Shaping an antibody Fv against a Microviridae nonstructural protein

The surface covered by the binder centred on a strand near the C-terminus of the target, a nonstructural protein from Microviridae sp. It extended to a partly hydrophobic patch on neighbouring strands, a helix bearing acidic and aromatic side chains, and the polar tail. All structures and binding effects described here were predicted by computation, and none was measured in a laboratory.

Target sequence: MEKINVYTVQDLKAQQWLEPMCMTEFQVDEWLFSAVNDLKTDWNKYSSDFVLFEMGSFDPISGELLLTTKKALRSLSSYKKQEA

Starting Fv: VH: QVQLQQSDAELVKPGASVKISCKASGYTLYFPGMHWAKQKPEQGLEWIGYINADEGIIKYNEKFKGKATLTADKSSSTAYMQLNSLTSEDSAVYFCKRQGDFHWGQGTTLTVSS VL: DIQMTQSPASLSVSVGETVTITCRASENIKKKLAWYQQKQGKSPQLLVYAANNLMDGVPSRFSGSGSGTQYSLKINSLQSEDFGSYYCQHESDTTLTFGGGTRLEIK

In silico complex, binder last:
């Protein structure tokens, strides 16, 4: 059973938040792994200046959106490939 | 909500070995790196090492080389730490933490007693 | 390897007092510092991330500050539920570094 969460990203330098997105945990991890390792993005260059948050859930059967207290999950640097 | 589930507390005799697990829920495609830390009763946190099975990287705090062995099973999203030649100095709570993540496993208490 | 020096190691204080806990890094860690609270028998719980960003749900009497090598956690008007241990933590690419911890005891 795939749980759909509401995610956002905090830009620590700009003091701004990305528009929220409804995704499964697998979807957000796949997206961020791709985005953070794209050499053309600010997220690749400055990954430690961004933080992933969970802020709620969405029930695709009932259509209910539940917002919760924002919970800091991890720095986007956690998605950046390490050099061997 | 805890996203990391560690194995149950262990009571073992000196000289034995133990293997502690840390299961990351919710993803199997990407296994981010995992840190392990030790905390003796009423004492501070001490970093043991790091493993990233996808990238083939393992790094140990020099103090724990020979004591700890880190492994991972990507298909089950589980990291393991084996502790060898146990003594009373190994009695502690052991935590896992995903690389870059702000949340910790619930801890596994190890008691080494004769 | 980065070293983190946390002080004081312990404090015995009354409810209502203001406390300041400090961490000094052996090199510039560029605000990559977190503050955790830990209650007896529990995992560390995040209070502050990236030096000065308060986690939602954490009381506003907590605040973090600092840059470069010097960082502080301040607790204004201490409450009885604030007693416990506090740790600063820095994470580099493949290592974690902890401050030695501060045990906060209510007088």
């Amino acid at each position: 059973m795939e749980k759909i969460n509401v995610y956002t990203v905090q830009d620590l330098k700009a003091q701004q938040w990305l528009e929220p997105m409804c995704m499964t945990e697998f979807q957000v991890d796949e997206w961020l792994f791709s985005a953070v390792n794209d050499l053309k993005t600010d997220w690749n260059k400055y990954s430690s200046d961004f933080v992933l948050f969970e802020m709620g859930s969405f029930d695709p059967i009932s259509g209910e959106l539940l917002l919760t207290t924002k919970k800091a999950l991890r720095s986007l640097s956690s998605y950046k490939k390490q050099e061997a | 909500q805890v996203q990391l589930q560690q194995s149950d507390a262990e009571l073992v005799k000196p000289g034995a070995s133990v293997k502690i697990s840390c299961k990351a829920s919710g993803y199997t495609l990407y296994f981010p790196g995992m840190h392990w830390a030790k905390q003796k009763p009423e004492q501070g946190l001490e970093w043991i090492g790091y493993i990233n099975a996808d990238e083939g990287i393992i790094k140990y705090n020099e103090k724990f080389k020979g004591k700890a062995t880190l492994t991972a099973d990507k298909s089950s999203s589980t990291a393991y730490m084996q502790l060898n030649s146990l003594t009373s100095e190994d009695s502690a709570v052991y935590f896992c933490k995903r690389q870059g993540d702000f949340h910790w496993g619930q801890g596994t208490t190890l008691t080494v007693s004769s | 390897d980065i070293q983190m020096t946390q002080s004081p190691a312990s404090l015995s204080v009354s409810v209502g007092e203001t406390v300041t806990i400090t961490c000094r890094a052996s090199e510039n860690i560029k605000k990559k510092l977190a503050w955790y609270q830990q209650k007896q028998g529990k995992s560390p719980q995040l209070l502050v991330y990236a030096a000065n960003n308060l986690m939602d749900g954490v009381p506003s009497r907590f605040s973090g500050s600092g840059s470069g090598t010097q960082y502080s956690l301040k607790i204004n008007s201490l409450q009885s539920e604030d007693f416990g241990s506090y740790y600063c933590q820095h994470e580099s690419d493949t290592t974690l570094t902890f401050g030695g911890g501060t045990r906060l005891e209510i007088k």

Numbering is sequential along each chain and follows no antibody scheme. Binder residues carry the prefix VH or VL, and residues without one belong to the target. Each variant was compared with the parent sequence, meaning the best design up to that point, and its edits were carried forward only if it did better.

The binder with VH Y30R + VH F102V was predicted to underperform the parent sequence. In CDR-H1, arginine kept the tyrosine's contact with target F33 and added a salt bridge to E30. In CDR-H3, valine preserved the backbone hydrogen bond to target L73 but no longer reached V51. Poorer hydrophobic filling may have outweighed the new charge pair.

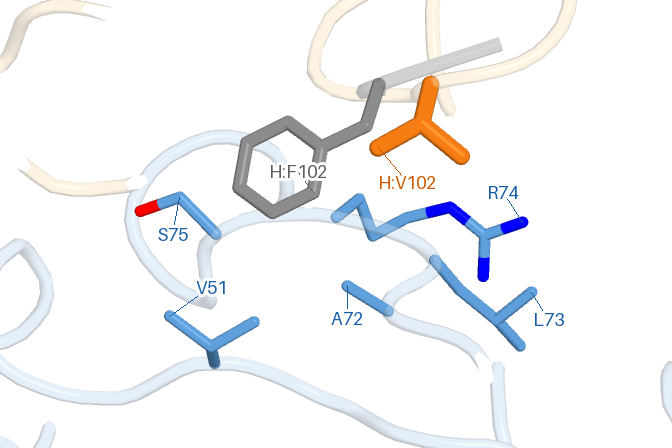
VH F102V, with the old side chain in gray, the new one in orange, and target V51 and A72 to S75 in blue. In every panel, a dashed line is a polar contact in that particular model; a bond that most other predictions lack is treated as absent in the text.

For predicted binding, VH F102Y + VL Y49L was detrimental. VH F102 had rested against target V51, A72 and L73, while the framework residue VL Y49 had covered V51, F53 and A72 and hydrogen-bonded to Q10. The variant could not be placed reliably, so its contacts were unknown, but both edits changed rings facing the same hydrophobic patch.

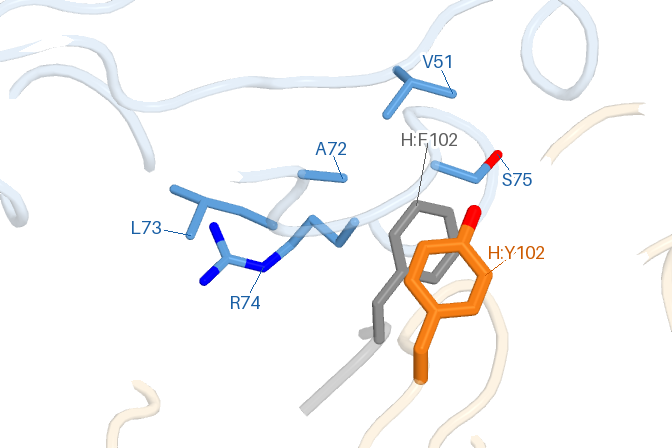
VH F102Y beside target V51, A72 and L73.

With VH D101W + VL T94I, predicted affinity fell sharply. VH D101 had formed a salt bridge with target R74, whereas VL T94 in CDR-L3 had only grazed Q82. No dependable bound arrangement emerged. Trading a charge partner for a bulky neutral ring seemed the likelier cause, although the edits were not separated.

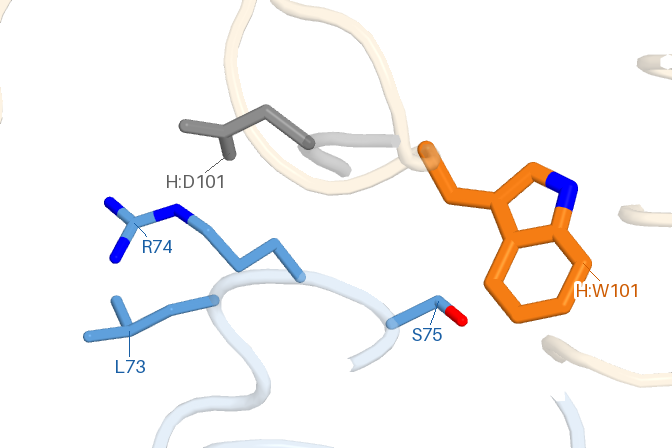
VH D101W, laid onto the earlier design's pose, near target L73, R74 and S75.

The VH Q99I variant was modelled as a better binder than the parent sequence. In CDR-H3, glutamine had merely brushed target S77, S78 and Q82, while isoleucine settled against S78. In CDR-H2, VH Y50 and VH N52 also gained hydrogen bonds to target Q82. The branched side chain may have steadied its loop and improved the seating of the Fv. This edit was carried forward.

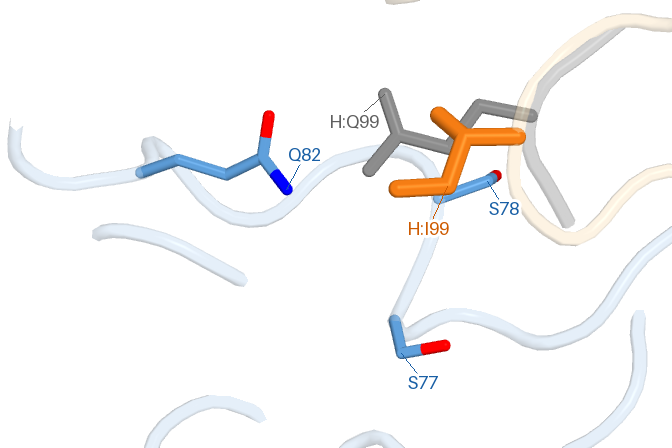
VH Q99I with target S77, S78 and Q82.

The binder with VH E55I + VH G100P was predicted to fall far short of the parent sequence. VH E55 in CDR-H2 had lain against target Q82, and VH G100 had paired its backbone with S75. The variant's position was uncertain. Proline lacks an amide hydrogen and restricts backbone shape, so it could have disrupted that pairing, though losing the glutamate may also have mattered.

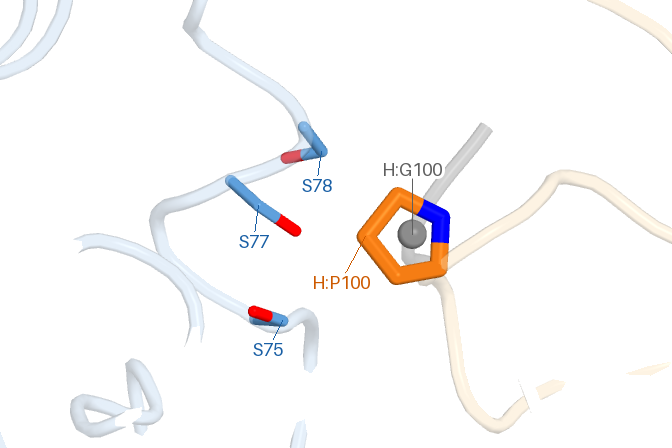
VH G100P beside target S75, S77 and S78.

As far as computed binding went, VH G26R + VH Y30A was neutral. In CDR-H1, a faint touch on target E25 and the ring contact with F33 disappeared, and neither new residue found a lasting partner. VH H103 also lost its hold on the target strand, while VH Q1 and VH V2 picked up E54 and E25, respectively. Gains and losses may have cancelled, and the parent sequence stayed.

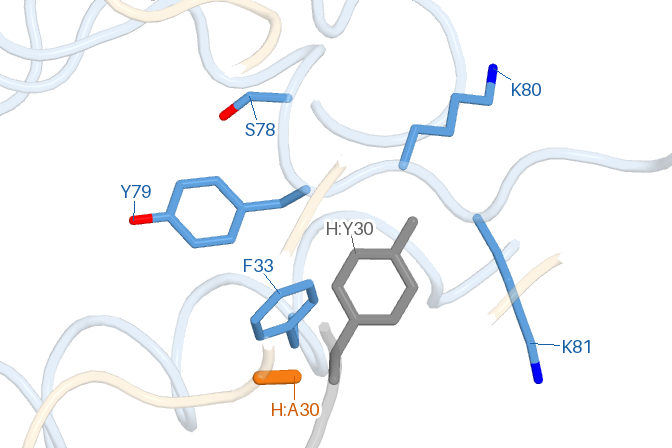
VH Y30A with target F33 and S78 to K81.

Predicted affinity went down with VH G26N + VL Y49L. Asparagine, like glycine, hardly engaged target E25. Leucine touched L12 and V51 but gave up the tyrosine's hydrogen bond to Q10 and its contacts with F53 and A72, and nearby VL M55 came away from K71 and A72. This second setback involving leucine suggested that the patch preferred a broad ring with a polar tip.

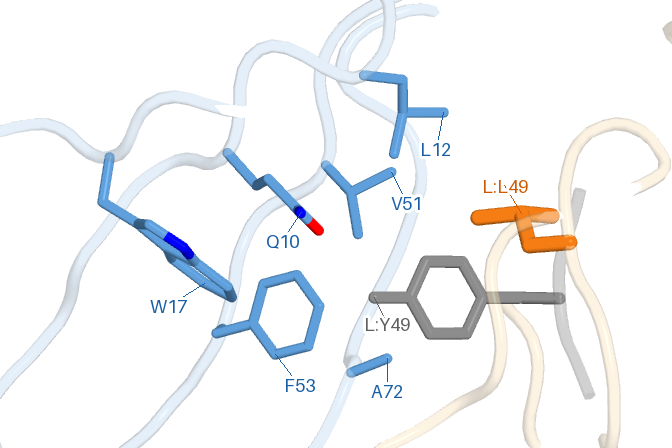
VL Y49L among target Q10, L12, V51, F53 and A72.

The VH N52Y + VL K32E variant was a better predicted binder than the parent sequence. Tyrosine replaced a hydrogen bond to target Q82 with packing against it. In CDR-L1, glutamate hydrogen-bonded to target S48, which lysine had scarcely reached. Around Q82, VH E55 gained a bond to the backbone as VH Y50 and VL D93 lost their bonds. A carboxylate is a good acceptor for a serine hydroxyl, but either edit could have supplied the benefit. Both were kept.

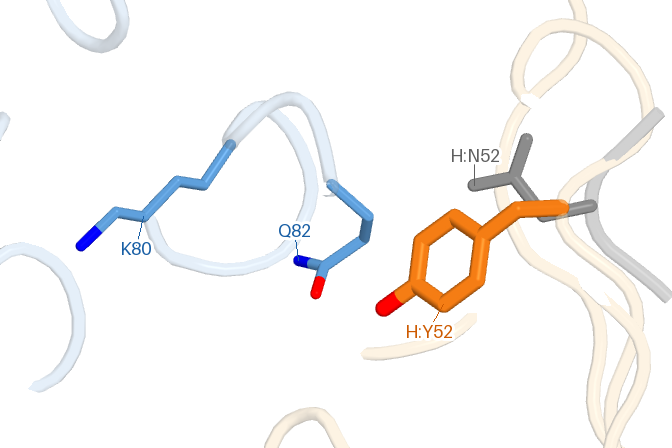
VH N52Y next to target K80 and Q82.

The binder with VH Y52S + VH I57A was expected to bind far more weakly than the parent sequence. Serine lost the ring's contact with target Q82, while alanine still touched Q82 but no longer reached A84. The hydrogen bond from VH E55 went as well. Shrinking both side chains probably left CDR-H2 too little surface to hold the target's tail.

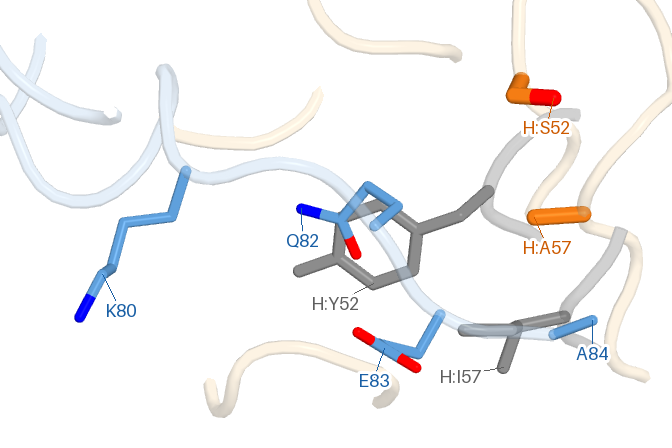
VH Y52S + VH I57A along target K80, Q82, E83 and A84.

In terms of modelled binding, VH F102W was detrimental. Tryptophan kept the phenylalanine's neighbours and extended to target S75, but the backbone hydrogen bond with L73 was lost, as was the bond from VL D56 to the backbone of K70. The larger ring seemed to buy extra contact at the cost of alignment with the strand.

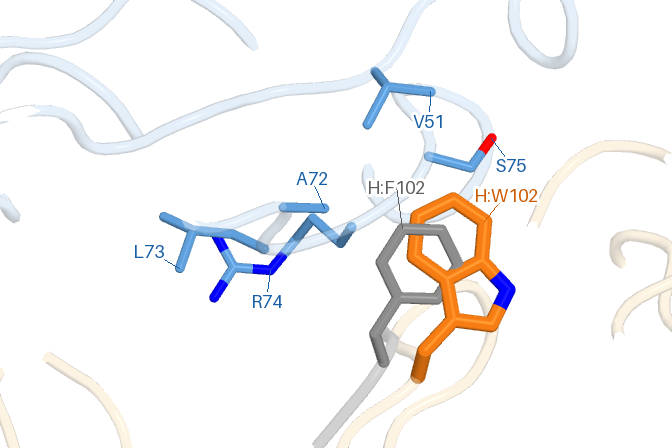
VH F102W against target V51 and A72 to S75.

Predicted affinity rose with VH G100K + VH D101E. Lysine retained the backbone pairing with target S75, packed against S75 and S78, and hydrogen-bonded to S77. Glutamate preserved the salt bridge to R74, and VH R98 gained contact with Y79. The longer side chains apparently enlarged the interface without disturbing its backbone or charge pairing. The two edits went forward together.

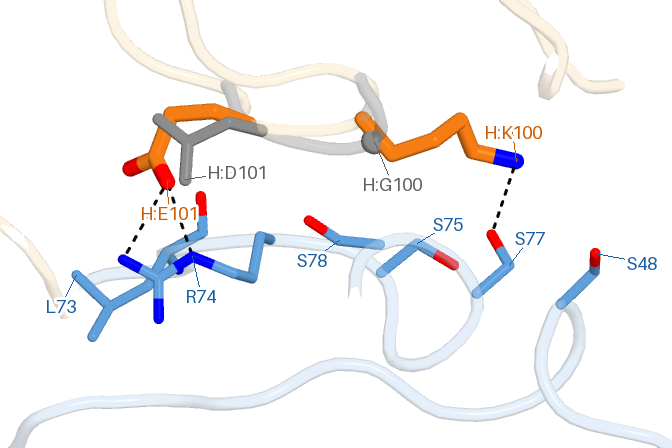
VH G100K + VH D101E with target R74, S75, S77 and S78.

The VH E55S + VL Y49D variant was computed to be a far worse binder than the parent sequence. The old residues had hydrogen-bonded to target Q82 and Q10, respectively, and no trustworthy model showed what replaced those bonds. Aspartate would be costly to bury against V51, F53 and A72, and serine may have been too short to reach the tail.

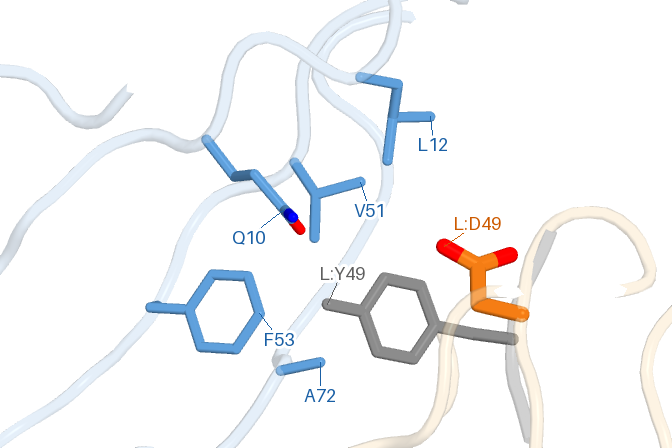
VL Y49D, laid onto the earlier design's pose, near target Q10, V51, F53 and A72.

The binder with VH Y52W was predicted to trail the parent sequence. Tryptophan added target K80 to the existing contact with Q82, but VH E55 lost Q82 altogether and VH R98 lost a hydrogen bond to S78. Despite gains elsewhere, the bigger ring may have crowded out a more useful neighbour.

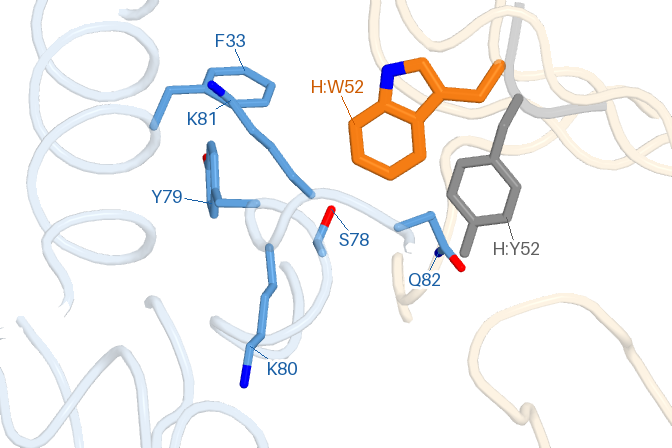
VH Y52W near target F33, K80 and Q82.

For predicted binding, VH E55Y was strongly detrimental. Tyrosine lay against target K81 and Q82 but lacked the glutamate's hydrogen bond to the Q82 backbone, and CDR-H3 lost contacts with S75 and S78. This single edit isolated the importance of the position. An earlier parent sequence had managed without that hydrogen bond, so lost charge or added bulk may also have contributed.

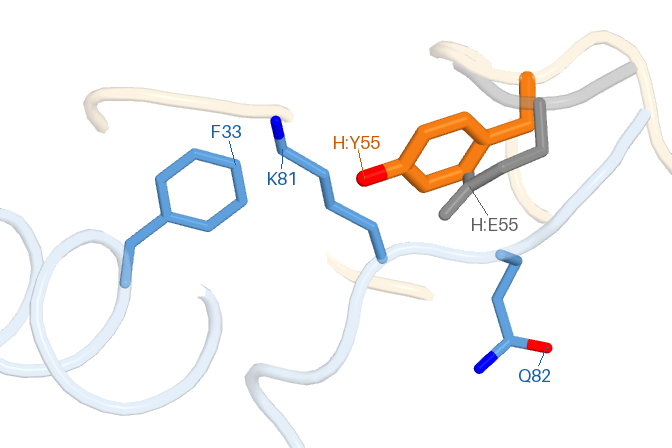
VH E55Y with target F33, K81 and Q82.

Computed affinity dropped steeply with VH Y30M + VH K100S. Methionine kept target F33 but lost Y79. Serine kept the hydrogen bonds to S75 and S77 but no longer packed against S75. These local changes looked too small to explain the drop, which may instead have reflected VH R98 coming away from R74, S78 and Y79.

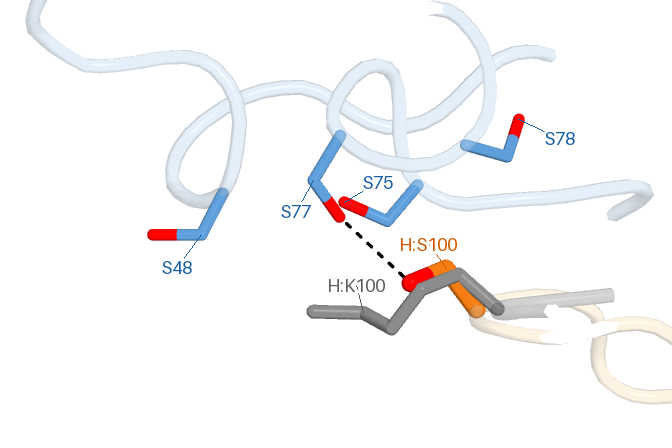
VH K100S beside target S48, S75, S77 and S78.

The VH Y52H + VH R98Y variant was a far worse predicted binder than the parent sequence. Histidine still met target Q82. In CDR-H3, however, arginine had formed a salt bridge with D29, hydrogen-bonded to S78 and lain against R74 and Y79, and tyrosine sustained none of this. Losing that link between the target's helix and C-terminal segment was the more plausible cause, even though it removed a positive charge near R74.

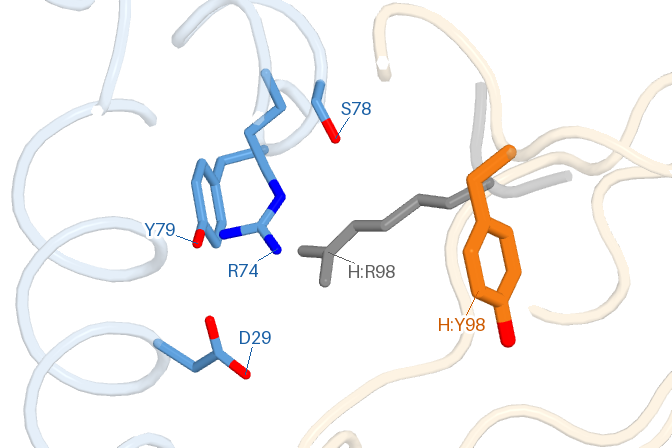
VH R98Y among target D29, R74, S78 and Y79.

The binder with VH Y52G + VH H103R was predicted to outbind the parent sequence. Glycine gave up the contact with target Q82. In CDR-H3, arginine exchanged the histidine's contact with K71 and hydrogen bond to A72 for packing against L73, close to the like charge of R74. VH R98 moved its hydrogen bond from S78 to Y79, and VH I99 regained S78. The contacts did not clearly explain the improvement. Both edits were kept.

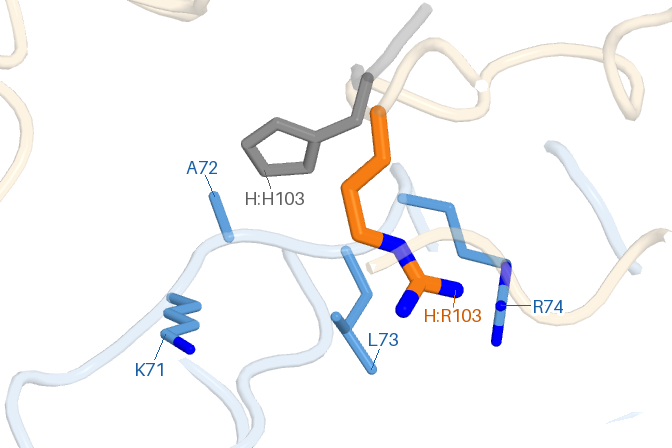
VH H103R along target K71, A72, L73 and R74.

That variant was the best overall, and it was predicted to bind far better than the starting Fv, with a confidently modelled interface. It differed from the start by VH N52G + VH Q99I + VH G100K + VH D101E + VH H103R + VL K32E.

Final Fv: VH: QVQLQQSDAELVKPGASVKISCKASGYTLYFPGMHWAKQKPEQGLEWIGYIGADEGIIKYNEKFKGKATLTADKSSSTAYMQLNSLTSEDSAVYFCKRIKEFRWGQGTTLTVSS VL: DIQMTQSPASLSVSVGETVTITCRASENIKKELAWYQQKQGKSPQLLVYAANNLMDGVPSRFSGSGSGTQYSLKINSLQSEDFGSYYCQHESDTTLTFGGGTRLEIK

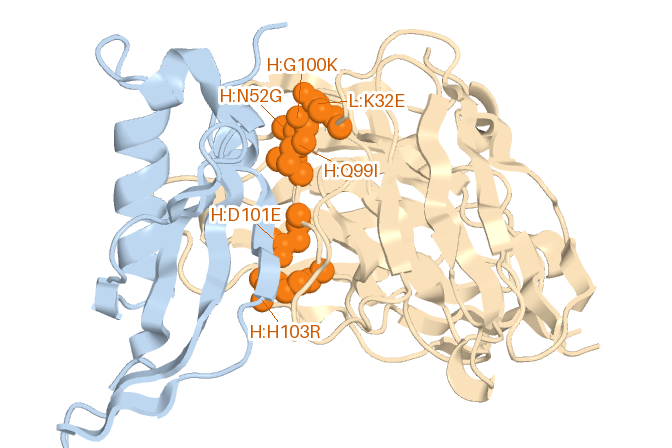
The whole final complex, with the target in pale blue, the binder in pale orange, and side chains that differ from the start as orange spheres.

Against this target, the predictions favored a CDR-H3 that paired its backbone with L73 and S75. They preferred phenylalanine at VH 102, an acid at VH 101 facing R74, isoleucine at VH 99 against S78, and arginine at VH 98 reaching D29. On either side, they favored tyrosine at VL 49 over the hydrophobic patch, and glutamate at VH 55 and probably isoleucine at VH 57 against the tail. VH K100, VH R103 and VL E32 belonged to improving pairs, so their separate worth remained unknown. A ring was dispensable at VH 30 and at VH 52 in at least one setting each.

The clearest things to avoid, on the predictions for single edits, were tryptophan at VH 52 or VH 102 and tyrosine at VH 55. Paired edits also cautioned against proline at VH 100, removing the charge at VH 98 or VH 101, and replacing the ring at VL 49. Extra bulk tended not to pay when it came at the expense of hydrogen bonds to the target's backbone.